User: The target is a bacterial RNase H type-1 domain-containing protein.

Target sequence: MVPILILDFRMIHFSEIQLKAIQNAIKLDGLSPSDKNILTEMIDVENSEDQMFSLYVDGAADLHSKTAGIGGVVYLNDQEVACFSEPLFDKTNNEAEYLSMVKGIKILVELKVSNVKIFADSELVVKQVLGLYKVKNNRMKKLCSQVLSELKQIDNWSLAHVRRENNMRADELSKIGMEKARSEK

Starting minibinder: MPADLTSADLYVMSPEERREVSAVVKRAARKKYGLRLPDNAFDRLVASGQTAFVAELYREEMAAQ

Predicted complex (target, then binder):
Amino acid sequence: MVPILILDFRMIHFSEIQLKAIQNAIKLDGLSPSDKNILTEMIDVENSEDQMFSLYVDGAADLHSKTAGIGGVVYLNDQEVACFSEPLFDKTNNEAEYLSMVKGIKILVELKVSNVKIFADSELVVKQVLGLYKVKNNRMKKLCSQVLSELKQIDNWSLAHVRRENNMRADELSKIGMEKARSEK
Amino acid sequence: MPADLTSADLYVMSPEERREVSAVVKRAARKKYGLRLPDNAFDRLVASGQTAFVAELYREEMAAQ
């Protein structure tokens, strides 16, 4: 395959049969998370504009007070349909980022969402989940495995880093969660 | 509305029934998942086919009374 022809995929409209075949290939156990993400983005799983789900998540932590929070928001066609904010205790920023992703993906599973774009403002966590960065810390390995396990329940997903200024709703919700943690102490 | 609400029932409710079911579902989502559903979320979730989520939450909340 010629790498330049990857640009042609952005201009190609796939048939129903072709989309089905690629979607089935994405479900194969031997496919890396990075390859799955690329193929999912390439085939534009949003062929129906009536059911575009997205999830934005964020975690916040204050190690001095030992409080933290997670937040997330689910959009359907750019309209908020659900959000959460929860307190945490004795968690680092990275742990809170991972736990926000776990909670958000569990909600997607409960919603029976089969196609979703997932966004987080932690480049490290995103790259660790996609298998682009090694995870050496045992606590982070467990959380990363948990995220991947939950993602297996969703037919078509993608995960991308988003800058903080484009993650403001989730950031706000995570801080509301952390404020609840302070109130509960 | 009956405590055994089905996904199909969600498509044939009166406006009064929709308000009642929506209020129950919003309360249940907050209790079970810590989820806040904005006012228009019920109709959007039903229209998008997320009816199993809505019906199951309603049934569980009604059973817990």

All structures and binding outcomes here are predicted, not measured. Is the binder mutant Q50F an upgrade or a downgrade?

Advisor: A predicted downgrade. The binder's loop residue Gln50 rests against target Phe53 and Leu111 and hydrogen-bonds to the backbone of Leu111 and Lys112. The mutant cannot be placed reliably, perhaps because phenylalanine cannot supply those bonds.

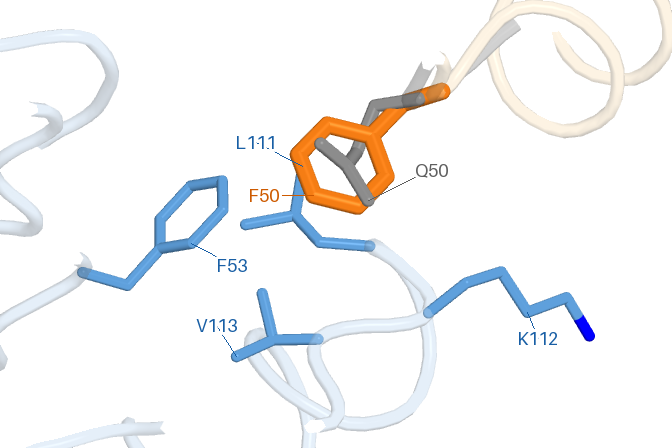
Q50F overlaid on the earlier pose near target Phe53, Leu111 and Lys112, with the old side chain gray, the new one orange and target residues blue. The close-ups each come from a single predicted structure, whose polar contacts are dashed; some don't hold up in repeat predictions, and the text doesn't count them.

User: Does A47E with E56R gain or lose affinity?

Advisor: It loses predicted affinity. Neither helical binder position has a steady target contact beforehand, and the mutant's pose is uncertain, so contacts do not explain the loss.

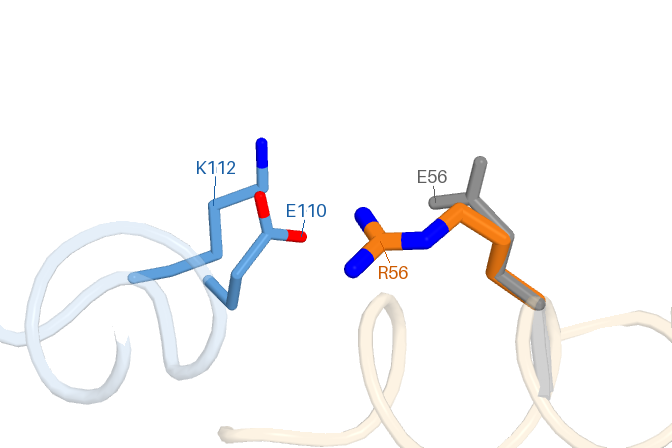
E56R overlaid on the earlier pose, with target Glu110 and Lys112.

User: Do R44E and Q50Y make a better or a worse binder?

Advisor: A worse one in the prediction, with no dependable pose. Binder Arg44, in helix 3, originally lies against target Gln79 and Val81. Reversing its charge could hurt, as could another ring at position 50.

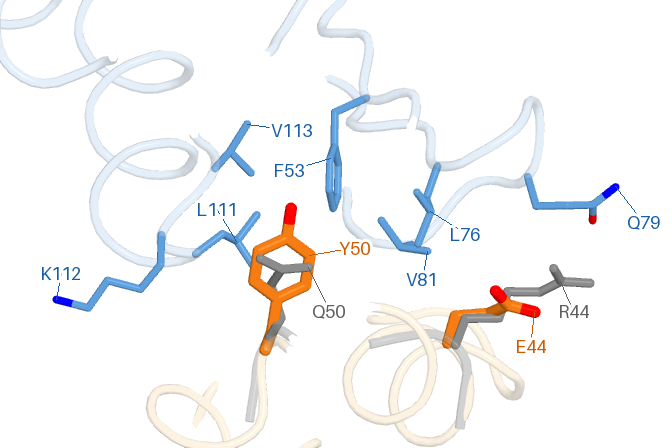
R44E and Q50Y overlaid on the earlier pose, with target Phe53, Gln79, Val81 and Leu111.

User: Does it bind better with Q50N?

Advisor: No, it is predicted to bind worse, and its placement is unclear. Asparagine keeps the amide but is one carbon shorter, suggesting that binder position 50 needs length to reach the target backbone.

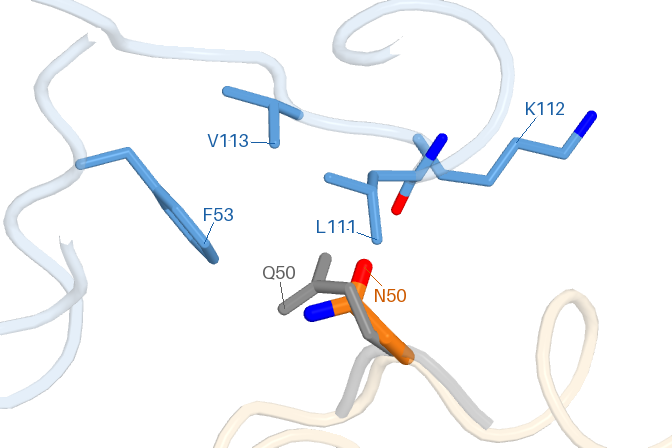
Q50N overlaid on the earlier pose, with target Phe53, Leu111 and Lys112.

User: Is S48A with F53V an upgrade or a downgrade?

Advisor: A computed downgrade, without a trustworthy pose. Beforehand, binder Ser48 touches target Gln51, and the binder's own Phe53, in helix 4, covers target Glu110 and Leu111. Valine may be too small for that patch, though either substitution could be responsible.

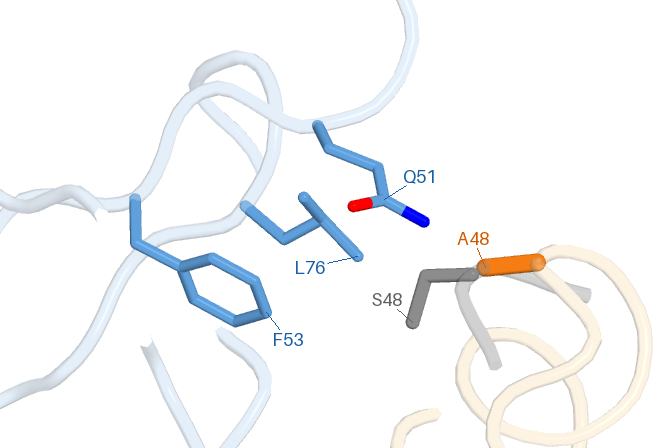
S48A overlaid on the earlier pose, with target Gln51, Phe53 and Leu76.

User: Does L37Y gain or lose affinity?

Advisor: It is expected to lose affinity. Leu37, in a binder loop, sits against target Ala82. The larger tyrosine may crowd that spot, but the mutant's pose is too uncertain to tell.

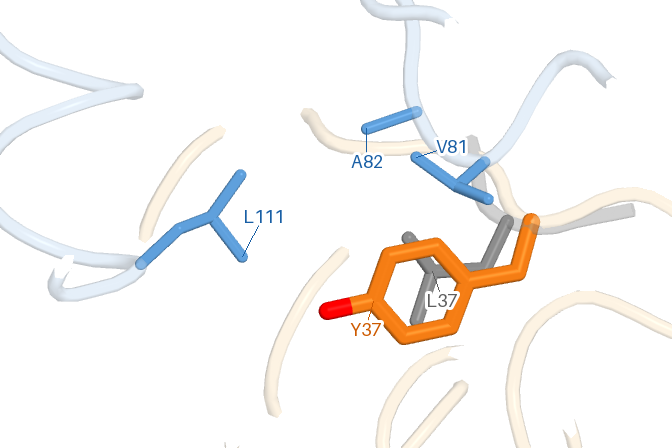
L37Y with target Val81, Ala82 and Leu111.

User: Does G34V make a better or a worse binder?

Advisor: A worse binder as modelled, with no settled placement. Binder Gly34 only grazes target Cys83, Phe84 and Ser85, so contacts explain little. The loop may need a backbone shape that glycine adopts more easily than valine.

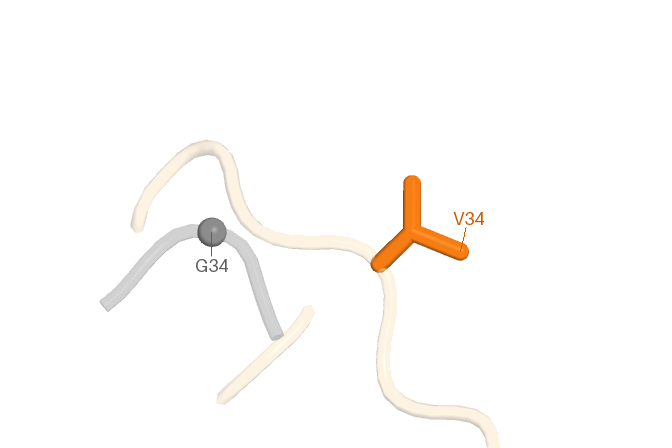
G34V overlaid on the earlier pose, with no target residue close enough to draw.

User: Is binding better with L35K and G49P?

Advisor: No, predicted binding is worse and the pose unreliable. Binder Leu35 originally nestles against target Phe84 and Ile107, a hydrophobic patch that probably suits lysine poorly. Binder Gly49 has no steady contact, but proline could distort its loop.

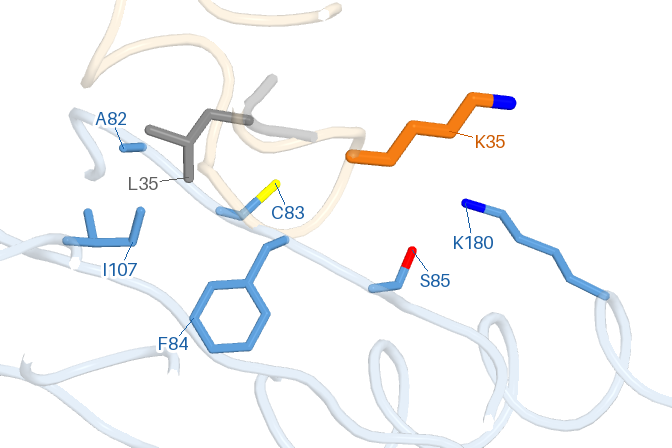
L35K overlaid on the earlier pose, with target Ala82, Cys83, Phe84 and Ile107.

User: Is Y33H with G49Y an upgrade or a downgrade?

Advisor: A predicted downgrade, so the starting design remains the current lead. Binder Tyr33, in helix 2, leans on target Ile107 and Glu110, hydrogen-bonding to Glu110 and, through its backbone, to Lys103. The mutant has no clear pose. Histidine may fall short, or binder position 49 may need glycine.

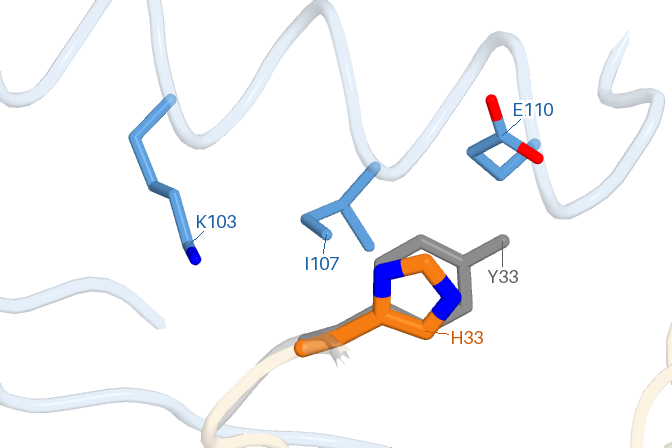
Y33H overlaid on the earlier pose, with target Lys103, Ile107 and Glu110.

User: Does A47E with Q50K gain or lose affinity?

Advisor: It gains predicted affinity and becomes the current lead. Binder Lys50, a long, flexible hydrogen-bond donor like glutamine, keeps the same contacts. The backbone of binder Glu47 now bonds to target Asn47. Elsewhere, binder Ala8 and Tyr11 meet target Thr40, and Tyr11 also reaches target Ile43. Neither substitution can be credited alone.

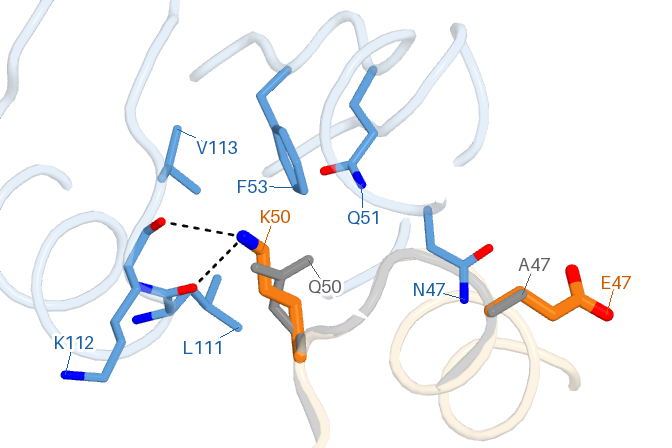
A47E and Q50K, with the old binder overlaid on the new pose near target Asn47, Phe53, Leu111 and Lys112.

User: Do S48G and K50Q make the current lead better or worse?

Advisor: Worse, by prediction. Binder Ser48 touches target Gln51 and bonds to it through its backbone, whereas glycine merely brushes Gln51 and Leu76. Binder Gln50 loses the packing against target Leu111 and the bond to Lys112, and the new contacts of binder Ala8 and Tyr11 disappear. Glycine may loosen helix 3, but its effect cannot be separated from losing lysine.

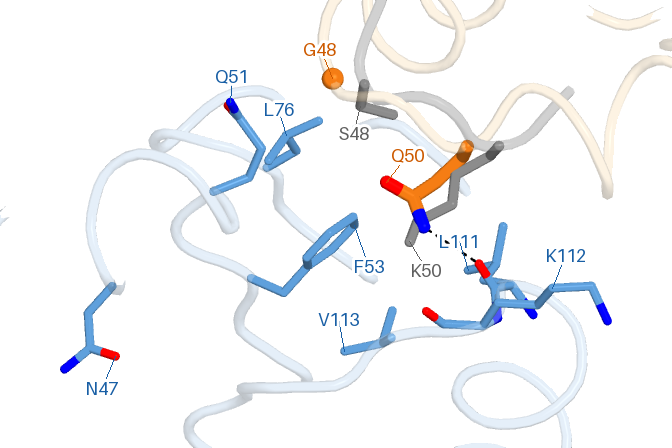
S48G and K50Q with target Gln51, Phe53, Leu76, Leu111 and Lys112.

User: Does it bind better with V12E and S48A?

Advisor: Yes, predicted binding is far better, and both substitutions carry forward. Binder loop position 12 trades contact with target Ile26 and Lys27 for a salt bridge to Lys36. Binder Ala48 still touches target Gln51, while its backbone bond moves to target Ser48, which binder Lys50 also engages. Some contacts with target Thr40, Ile43 and Asn47 are lost. Charge pairing and alanine's preference for helices could each contribute.

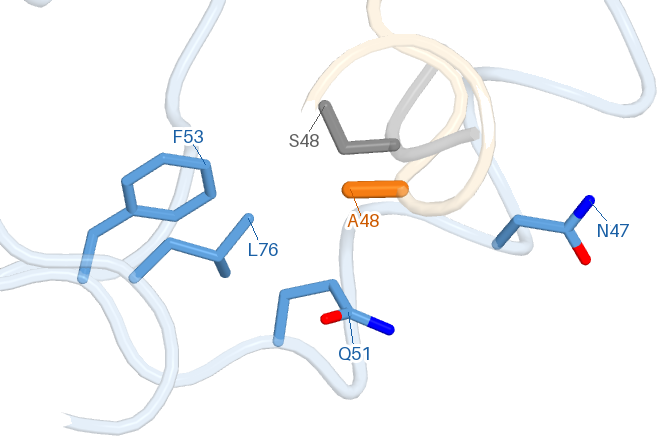
S48A with target Asn47, Gln51, Phe53 and Leu76.

User: Is S7Y with R36V an upgrade or a downgrade?

Advisor: Neither; it is a predicted sideways move, and the current lead stays. Binder position 7, in helix 1, swaps a backbone bond to target Asn37 for contact with Thr40. Binder Val36 keeps arginine's packing and backbone pairing with target Cys83, suggesting that this side chain matters little. Binder Tyr11 gains a bond to target Asn47, while the binder's Glu12 salt bridge and Ala48 backbone bond disappear.

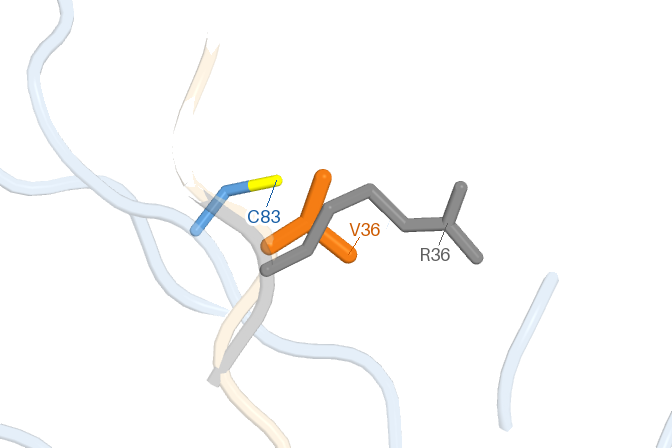
R36V with target Cys83.

User: Does P38V gain or lose affinity?

Advisor: It gains greatly in predicted affinity and becomes the current lead. Both residues at this binder loop position lie against target Glu80 and Val81, but valine adds a backbone-to-backbone hydrogen bond with Val81. Proline lacks a backbone NH, so supplying one plausibly improves pairing with the target strand. Binder Tyr11 also gains contacts with target Ile43 and Asn47, and binder Glu12 leaves target Lys36 for Lys27. Binder Tyr33 and Leu37 lose touch with target Ile107 and Ala82, respectively.

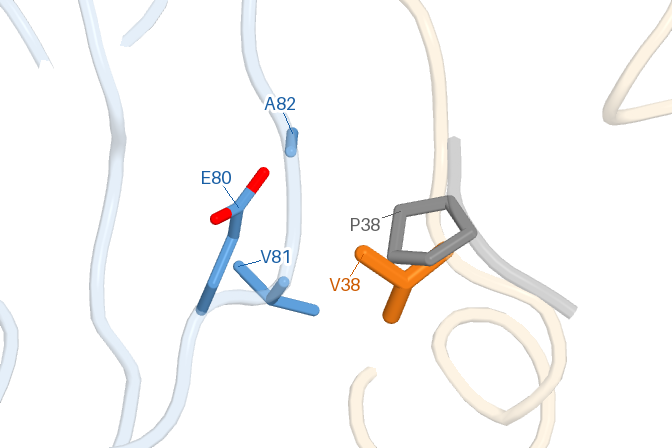
P38V with target Glu80, Val81 and Ala82.

User: Do A8V and L35F make a better or a worse binder?

Advisor: A far worse one as computed, so neither is kept. Binder position 8 touches target Lys36 either way. Binder Phe35 retains target Ala82 and Ile107 but loses leucine's contacts with Cys83 and Phe84. Binder Glu12 also parts from target Lys27, and binder Arg44 from target Val81. The rigid ring may fit poorly, though A8V could share the blame.

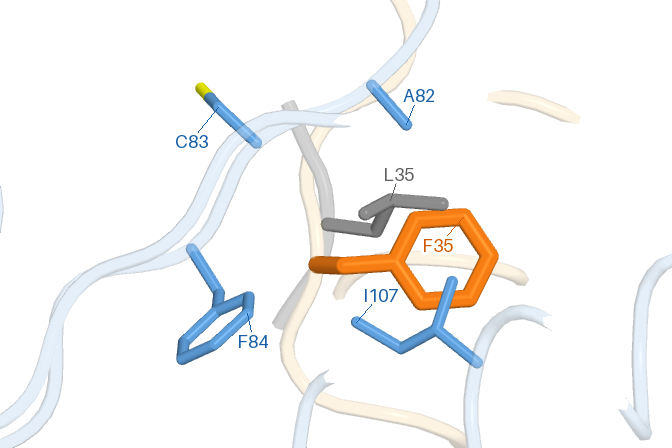
L35F with target Ala82, Cys83, Phe84 and Ile107.

User: Does it bind better with E47H?

Advisor: No, predicted binding is about the same, so binder Glu47 stays. Either residue at this helix 3 position only skims target Asn47 and Gln51, which probably leaves little to gain or lose.

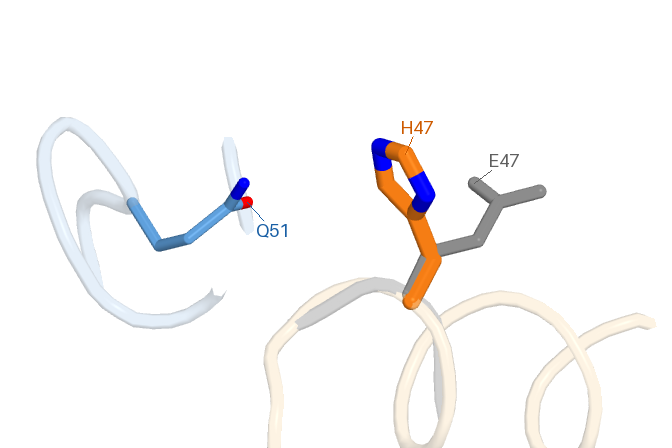
E47H with target Gln51.

User: Which design is best overall?

Advisor: The one carrying V12E, P38V, A47E, S48A and Q50K, which is predicted to bind far better than the start.

Its sequence: MPADLTSADLYEMSPEERREVSAVVKRAARKKYGLRLVDNAFDRLVEAGKTAFVAELYREEMAAQ

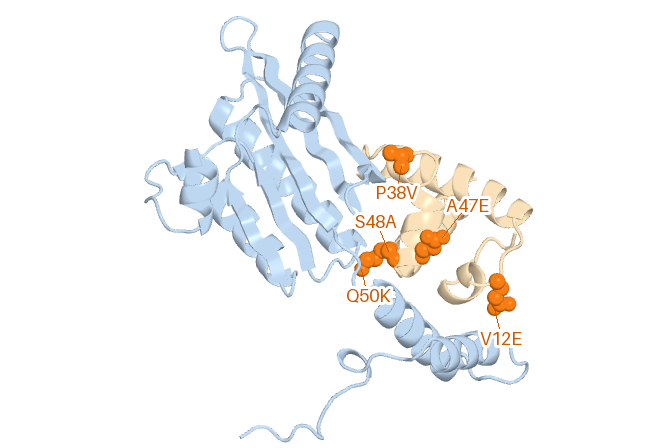
The whole final complex, with the target pale blue, the binder pale orange and side chains that differ from the start as orange spheres.

User: What does this target want from a binder?

Advisor: The predictions favor a loop that pairs its backbone with target Val81 and Cys83. Valine in place of proline at binder position 38 is the clearest single gain, while position 36 accepts arginine or valine.

They also favor covering the target's hydrophobic surface, with binder Leu35 on target Phe84 and Ile107, binder Ala41, Arg44 and Leu45 around target Val81, and binder Phe53 on target Leu111. Binder position 50 appears to need a long, flexible donor such as lysine to reach the backbone of target Lys112. Binder Tyr33 hydrogen-bonds to target Glu110, and binder Tyr11 to target Asp44 and Asn47. Binder Glu12 and Ala48 are favored together, although the salt bridge seems dispensable.

In the binder, the predictions argue against phenylalanine or asparagine at 50, tyrosine at 37 and valine at 34. Replacing Tyr33, Leu35, Arg44, Gly49 or Phe53, or putting glycine at 48, also looks risky, but that evidence comes only from paired substitutions.